User: The target is a DUF3244 domain-containing protein from Hallella sp., or possibly one domain of it.

Target sequence: MDSQTTYLNYKVATSNGQGSRRCPANLAFLPSTWIDETRLYMKWRCNLGTVNIYVTDAVGHVVLRNIANCNFGEVTSWDISFWATNIYTLFIMVGENSYYDTFSYNASHTC

Starting antibody Fv, numbered sequentially along each chain: VH: QVQLQESGPGLVAPSQSLSITCTVSGFTLTYYIDNWVRQPPGKGLEWLGMITGQDYTLYNSALKSRLSISKDNSKSQVFLKMNSLHTDDTARYYCARILVSALRYWGQGTTVTVSS VL: DIVLTQSPASLSASVGETVTITCRASGNIGGNLAWYQQKQGKSPQLLVYYADDLLDGVPSRFSGSGSGTQYSLKINSLQPDDFGSYYCQHRYKGSTFGGGTKLEIK

A model of the two together, with the target as the first chain:
């Protein structure tokens, strides 16, 4: 039951043409990613080894950084309920390639 | 391949304005943050400011009154303007594009000499 | 404004040695620190972002570490290609570069 769910649609940020060789070349290997009012979720669709995940605010300040060793089918999530209302960019770093989407988050509660 | 190329005036007189253009190619990202950095001869790097894909700007506080950064997304260009030039503004000027939190992609830089 | 104090300002070392360059911030920057290498006459090149994340393609003999106000770049087993200048940079509420470290061959 998802209220105010926003799904991310990844785009290539940078490509060196040589990353993601262990998975399909299209973007289907990237996790299904969404937010609600309190959490950011990723459902993993490929075993990518070590994956770096960053979220930055509108001025490039990192507000979330994690390293994931992804198991196909697992869901990873992080608490974002303390984030300010802002525009955020999520980056996934896989080898020499990076992928991103930008999303709005509205803080839903006062105190 | 991602490439950044600065284009500037070379020689400028004191008290005049500097305009430098950065042209970005090979980059498919529609959201980005571009930075300007300069380096006086024989000295270190100095951050000047940045612009985001949403047109937010931040500037070096010591230079803020003289700086303006803008962009033209249709031409993949970012612009630096600096007013009221001094001879101390002689430097190599770089544009650089952020990846996540760091300046991953740099232009080769363009030298600007401020001299009478 | 947060100031980065980088030390040493210069360093002489031989090929095969291990060196450490430090960067001290005047306030907590939460790991928002990067390291760059600059060869004479060239543009800076990113080595490390977010304190300890090595850019893919950078040799594993480079490593970053630190948190809060104290950060380091370590270069194991120096190679001839490693000589040049090194800069730290923070990007927390604006940006500042450290003063640089010139690494010279002994």
């Amino acid at each position: 039951m998802d209220s105010q769910t926003t799904y991310l649609n990844y785009k290539v940020a940078t490509s060196n043409g040589q990353g993601s060789r262990r998975c399909p070349a299209n973007l289907a290997f990237l996790p299904s990613t969404w937010i609600d009012e309190t959490r950011l979720y990723m459902k993993w669709r490929c075993n990518l080894g070590t994956v770096n995940i960053y979220v930055t605010d509108a001025v490039g300040h990192v507000v979330l950084r994690n390293i994931a060793n992804c198991n196909f089918g697992e869901v990873t999530s992080w608490d974002i309920s303390f984030w300010a209302t802002n525009i955020y960019t999520l980056f996934i770093m896989v080898g020499e390639n990076s992928y991103y989407d930008t999303f709005s988050y509205n803080a839903s509660h006062t105190c | 391949q991602v490439q950044l190329q600065e284009s500037g005036p070379g020689l400028v007189a004191p008290s005049q304005s500097l305009s430098i253009t950065c042209t970005v190619s090979g980059f498919t990202l529609t959201y980005y943050i571009d930075n300007w950095v300069r380096q006086p001869p024989g000295k270190g790097l100095e951050w000047l400011g940045m612009i985001t894909g949403q047109d937010y700007t931040l500037y070096n506080s010591a230079l803020k009154s003289r700086l303006s950064i803008s962009k033209d997304n249709s031409k993949s260009q970012v612009f630096l303007k600096m007013n009221s030039l001094h001879t101390d503004d002689t430097a190599r000027y770089y544009c650089a594009r952020i990846l996540v939190s760091a300046l991953r992609y740099w232009g080769q830089g363009t030298t600007v000499t401020v001299s009478s | 404004d947060i100031v980065l104090t980088q030390s040493p300002a210069s360093l002489s070392a031989s090929v095969g040695e291990t060196v450490t360059i430090t960067c001290r911030a005047s306030g907590n920057i939460g790991g928002n620190l990067a390291w760059y290498q600059q060869k004479q006459g060239k543009s800076p090149q990113l080595l490390v972002y977010y304190a300890d994340d090595l850019l893919d393609g950078v040799p594993s003999r480079f490593s970053g570490s630190g948190s809060g106000t104290q950060y380091s770049l370590k270069i194991n087993s120096l190679q001839p290609d490693d000589f040049g200048s090194y800069y730290c940079q923070h990007r927390y509420k604006g940006s500042t570069f450290g003063g640089g470290t010139k690494l010279e061959i002994k």

Model: Every structure and binding effect here is a computational prediction, not a measurement.

User: If heavy-chain I33V were the only difference from the starting sequence, would predicted binding remain the same?

Model: No, it would decrease. Ile33, in CDR-H1, rests against Val59 in a target loop. Valine is a carbon shorter and may fall short of that hydrophobic partner, though the mutant's placement is too uncertain to tell. The parent sequence, meaning the best design so far, keeps Ile33.

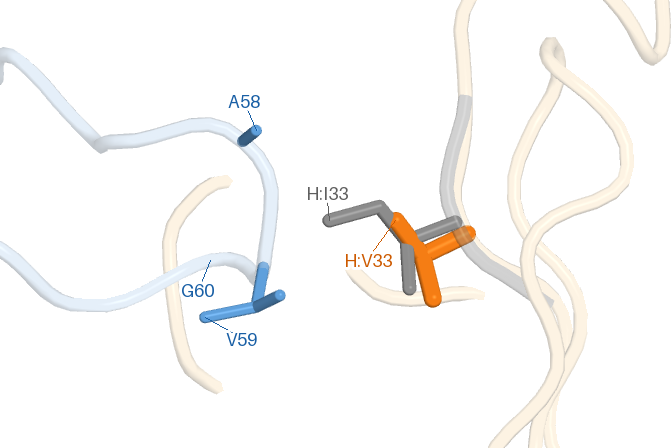
Heavy-chain I33V near target Ala58, Val59 and Gly60, with the old side chain gray, the new one orange and target residues blue. Only one of the repeated predictions is pictured each time, with dashes for its possible hydrogen bonds; the text counts only contacts that most of the models share.

User: Classify the light-chain Y50S mutant as affinity-enhancing, affinity-reducing or neutral.

Model: Affinity-reducing, by prediction, so Tyr50 stays. This CDR-L2 ring lies against the target's Tyr54, Val62 and Arg65. The mutant yields no dependable binding geometry, plausibly because serine is too small to cover that surface.

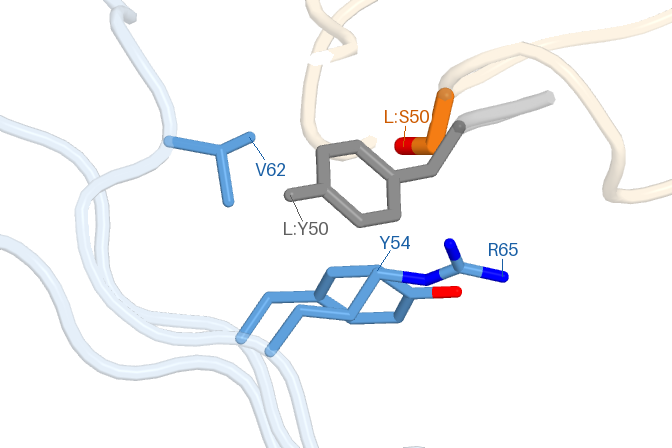
Light-chain Y50S beside target Tyr54, Val62 and Arg65.

User: Does heavy-chain V100Y improve recognition of the target?

Model: No, predicted recognition worsens, and the edit is dropped. Val100, in CDR-H3, nestles against Tyr54, Phe91 and Met93 on the target's strands. Tyrosine may be too bulky for that hydrophobic patch, but where its ring would settle is unresolved.

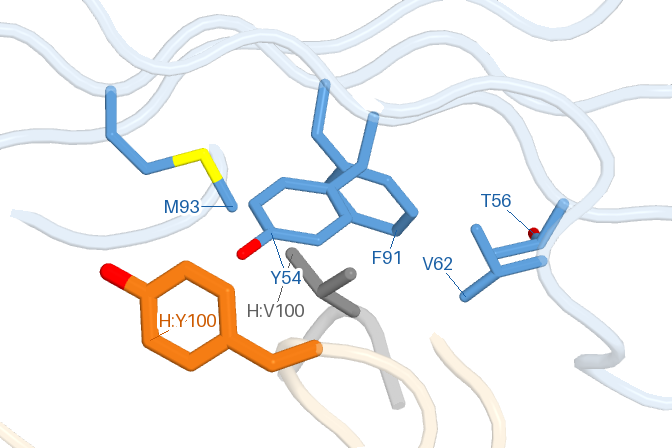
Heavy-chain V100Y with target Tyr54, Thr56, Val62, Phe91 and Met93.

User: Does heavy-chain T52P sacrifice binding strength?

Model: Yes, predicted strength falls, so Thr52 remains. It only grazes the target's Ala58, and the mutant has no reliable placement, so contacts explain little. Proline removes a backbone hydrogen-bond donor and could distort CDR-H2.

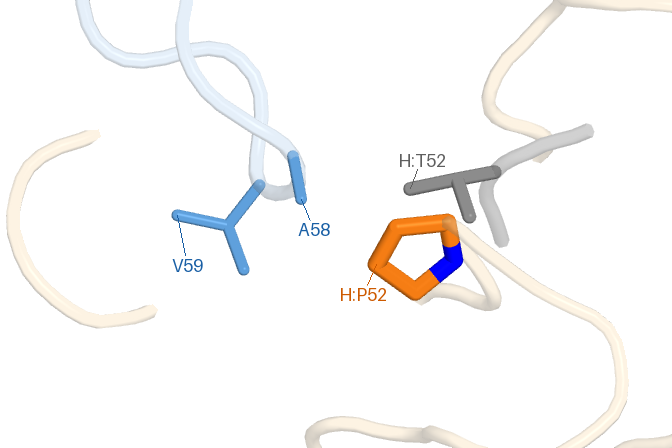
Heavy-chain T52P near target Ala58 and Val59.

User: What's light-chain D53K likely to do to binding?

Model: Likely diminish it. Asp53, in CDR-L2, forms a salt bridge with the target's Arg65 and a hydrogen bond with its Tyr54. The mutant's contacts are uncertain, but lysine would bring a positive charge toward that arginine, presumably trading attraction for repulsion. Asp53 is retained.

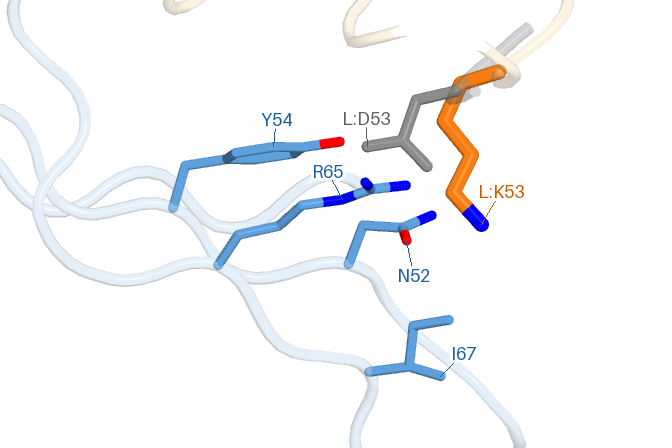
Light-chain D53K with target Asn52, Tyr54, Arg65 and Ile67.

User: What is the expected affinity change for heavy-chain L99F?

Model: A predicted increase, and this mutant becomes the parent sequence. Leu99, in CDR-H3, touches the target's Met93, while phenylalanine also reaches Thr14 and Ser98. Heavy-chain Tyr105 loses its packing against Thr14, and light-chain Asp56 loses a hydrogen bond to the target's Glu96 backbone. The ring's broader coverage of the strands seems to outweigh those losses.

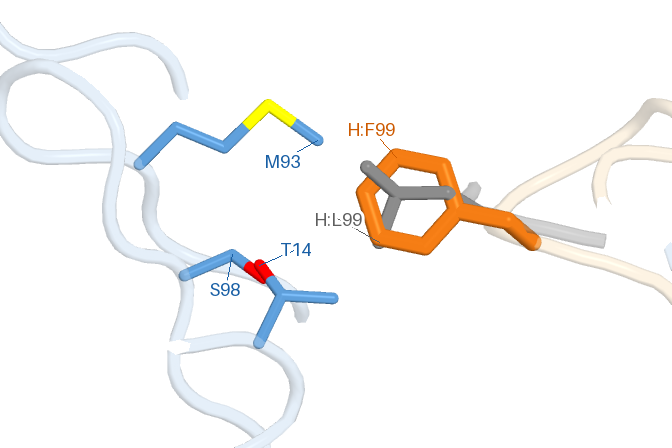
Heavy-chain L99F against target Thr14, Met93 and Ser98.

User: If heavy-chain L29F were the only difference from the parent sequence, would binding remain the same?

Model: Yes, it is predicted to stay about the same. Leu29, in CDR-H1, leans on the target's Tyr100, and phenylalanine keeps that contact while adding Ala13. Either hydrophobic side chain appears to serve, and the parent sequence is unchanged.

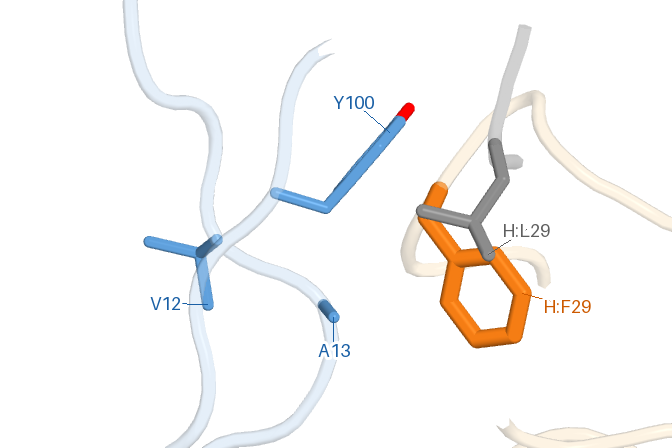
Heavy-chain L29F near target Val12, Ala13 and Tyr100.

User: How would you classify heavy-chain R104K: affinity-enhancing, affinity-reducing or neutral?

Model: Neutral in the predictions, so it is not adopted. Arg104, in CDR-H3, makes no lasting contact with the target, and lysine merely brushes Thr14. Keeping the same charge at the interface's edge probably changes little.

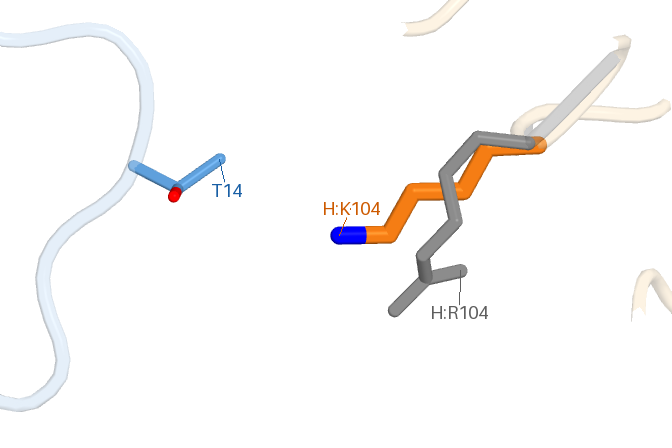
Heavy-chain R104K near target Thr14.

User: Does heavy-chain L29I+V100A+Y105F improve recognition?

Model: No, predicted recognition worsens sharply, and all three edits are discarded. In the parent sequence, Leu29 meets the target's Tyr100, Val100 meets Tyr54 and Phe91, and Tyr105 skims Thr14. The mutant cannot be placed with confidence. Alanine could leave a hydrophobic gap, isoleucine changes the branching and phenylalanine removes a hydroxyl, but no single edit can be blamed.

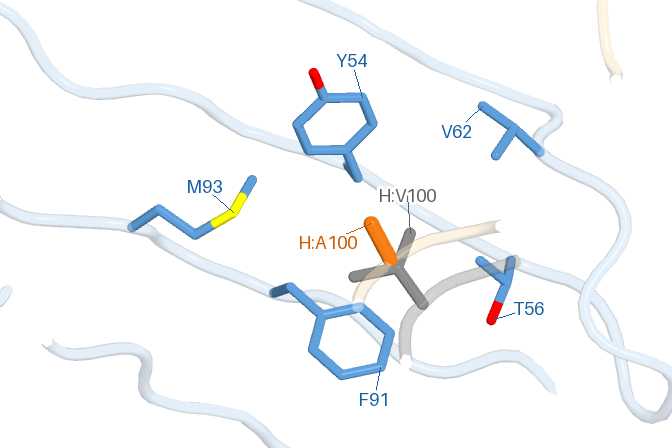
Heavy-chain V100A with target Tyr54, Thr56, Val62, Phe91 and Met93.

User: Does heavy-chain T30M cost binding strength?

Model: No, predicted strength is roughly preserved. Thr30, in CDR-H1, hydrogen-bonds to the target's Tyr100 through both backbone and side chain. Methionine keeps the backbone bond and trades the other for contact with the target's Lys11, apparently an even exchange. Thr30 stays.

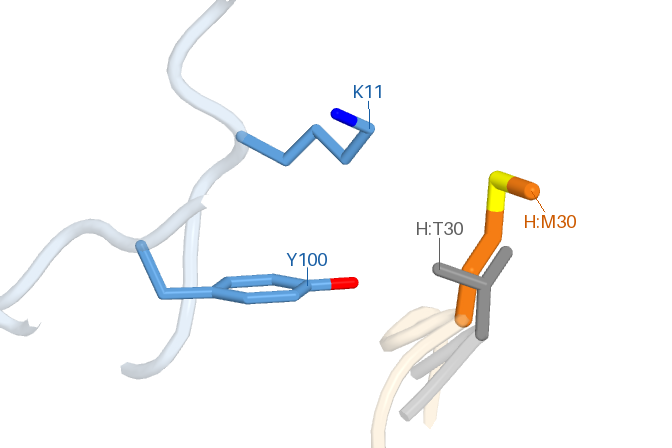
Heavy-chain T30M beside target Lys11 and Tyr100.

User: What are heavy-chain L29F plus light-chain G30Y+G31K likely to do to binding?

Model: Likely enhance it, and all three enter the parent sequence. Heavy-chain Phe29 again adds the target's Ala13 to its Tyr100 contact. The CDR-L1 positions have no steady contact before or after, although light-chain framework Tyr49 gains a hydrogen bond to the target's Tyr54.

Since L29F alone is neutral, the gain seems to need at least one light-chain edit, possibly together with Phe29. Replacing glycines might stiffen the loop, but direct contacts don't reveal the cause.

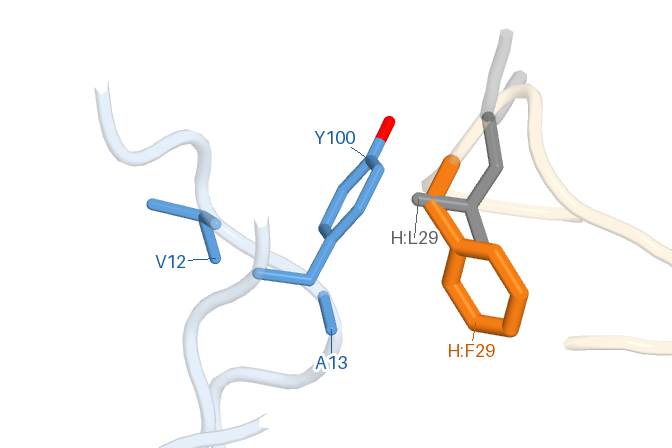
Heavy-chain L29F alongside target Val12, Ala13 and Tyr100.

User: What affinity change is expected for heavy-chain Y32R?

Model: A computed increase, so Arg32 is carried forward. Neither tyrosine nor arginine at this CDR-H1 position holds a contact with the target. However, neighboring heavy-chain Tyr31 gains a hydrogen bond to the target's Thr56, which suggests an indirect effect on how the loop sits.

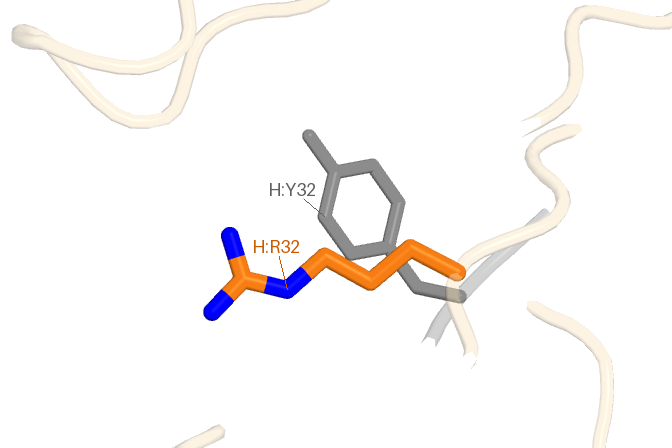
Heavy-chain Y32R, with no target residue close enough to be drawn.

User: With heavy-chain Y105R as the only change to the parent sequence, would binding remain the same?

Model: No, it is predicted to decrease, so Tyr105 stays. The tyrosine lightly touches the target's Thr14, and arginine makes no stable contact. So small a loss hardly explains the result; the ring may also support CDR-H3.

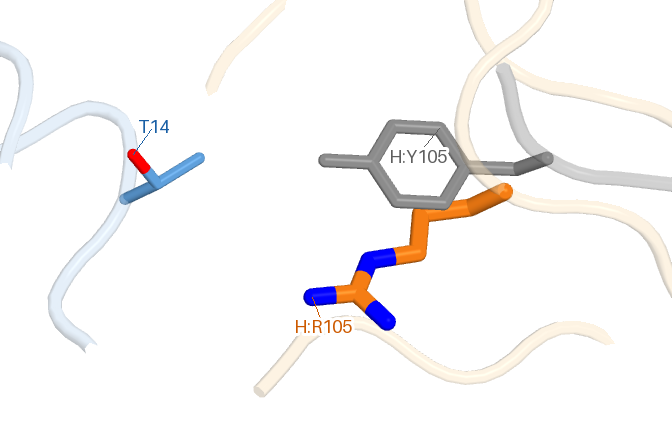
Heavy-chain Y105R near target Thr14.

User: On the current parent sequence, is heavy-chain I33V affinity-enhancing, affinity-reducing or neutral?

Model: Affinity-reducing again, according to the predictions. Isoleucine sits firmly against the target's Val59, whereas valine only grazes Ala58 and Val59. Heavy-chain Tyr31 also loses its hydrogen bond to the target's Thr56. Isoleucine's extra reach appears to matter in both backgrounds, and it is kept.

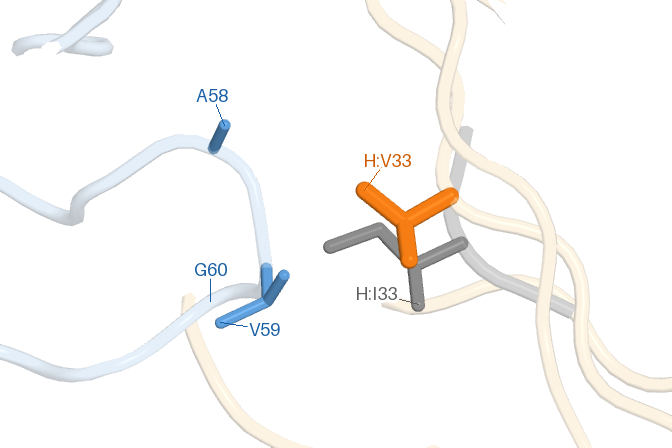
Heavy-chain I33V next to target Ala58, Val59 and Gly60.

User: Does heavy-chain R104K improve recognition in this background?

Model: No, predicted recognition is essentially unaffected. As before, arginine has no persistent contact and lysine just skims the target's Thr14. The position seems indifferent between these basic residues, and Arg104 remains.

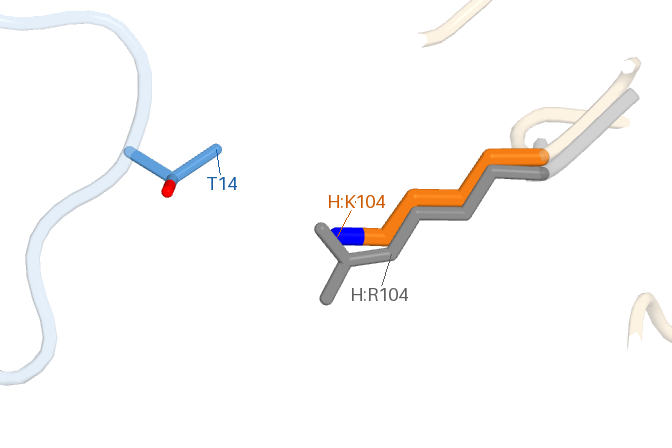
Heavy-chain R104K beside target Thr14.

User: Does heavy-chain F29K sacrifice binding strength?

Model: Yes, the predicted loss is large, and the edit is rejected. Phe29 lies against the target's Ala13 and Tyr100, while lysine holds neither. Heavy-chain Thr30 also loses its backbone hydrogen bond to Tyr100. A charged side chain probably fails to anchor CDR-H1 on this nonpolar patch as leucine or phenylalanine does.

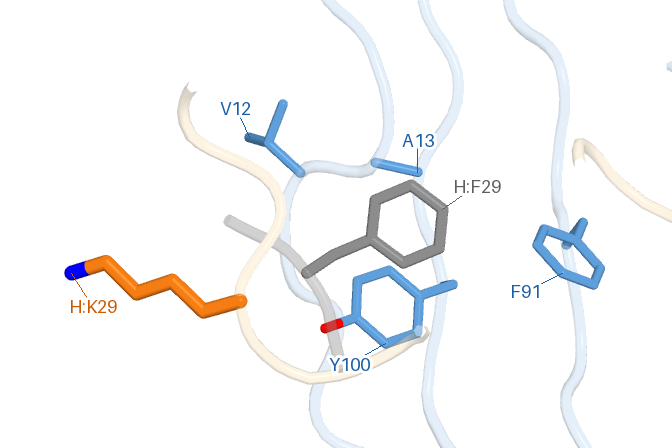
Heavy-chain F29K with target Val12, Ala13, Phe91 and Tyr100.

User: Which design is best overall?

Model: The one carrying heavy-chain L29F+Y32R+L99F and light-chain G30Y+G31K. It is predicted to bind far better than the starting antibody, with moderate confidence in the modelled interface.

Final sequence: VH: QVQLQESGPGLVAPSQSLSITCTVSGFTFTYRIDNWVRQPPGKGLEWLGMITGQDYTLYNSALKSRLSISKDNSKSQVFLKMNSLHTDDTARYYCARIFVSALRYWGQGTTVTVSS VL: DIVLTQSPASLSASVGETVTITCRASGNIYKNLAWYQQKQGKSPQLLVYYADDLLDGVPSRFSGSGSGTQYSLKINSLQPDDFGSYYCQHRYKGSTFGGGTKLEIK

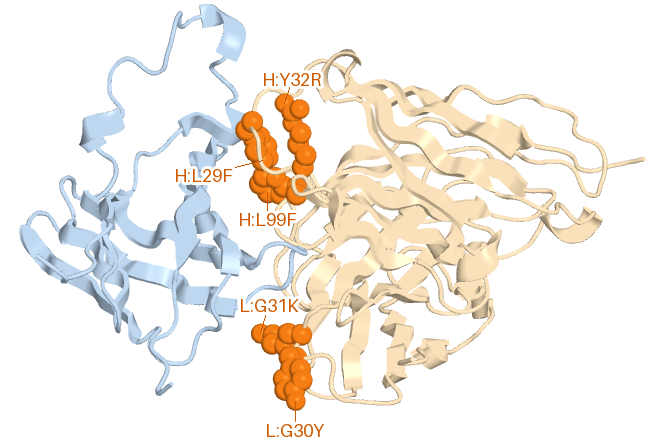
The whole final complex, with the target pale blue, the binder pale orange and side chains that differ from the start as orange spheres.

User: What does this target want from a binder?

Model: The predictions favor well-fitted hydrophobic side chains on its strands. On the heavy chain, that means phenylalanine at 99 against the target's Thr14 and Met93, valine at 100 against Tyr54 and Phe91, and phenylalanine or leucine at 29 against Tyr100. The backbone at heavy-chain 30 also bonds to the target's Tyr100, with either threonine or methionine there. The target's loop residue Val59 suits heavy-chain Ile33, accompanied in the final model by heavy-chain Met50, Thr52 and Tyr56.

On the light chain, the predictions favor an aromatic ring at 50 against the target's Val62 and Arg65, and aspartate at 53 to pair with Arg65 and Tyr54. Residues outside direct contact also count: heavy-chain Arg32 appears to help indirectly, as does the combination containing light-chain Tyr30 and Lys31.

The predictions argue against shrinking heavy-chain Ile33 or light-chain Tyr50, placing a bulky ring at heavy-chain 100 or proline at heavy-chain 52, and introducing a positive charge at heavy-chain 29, heavy-chain 105 or light-chain 53.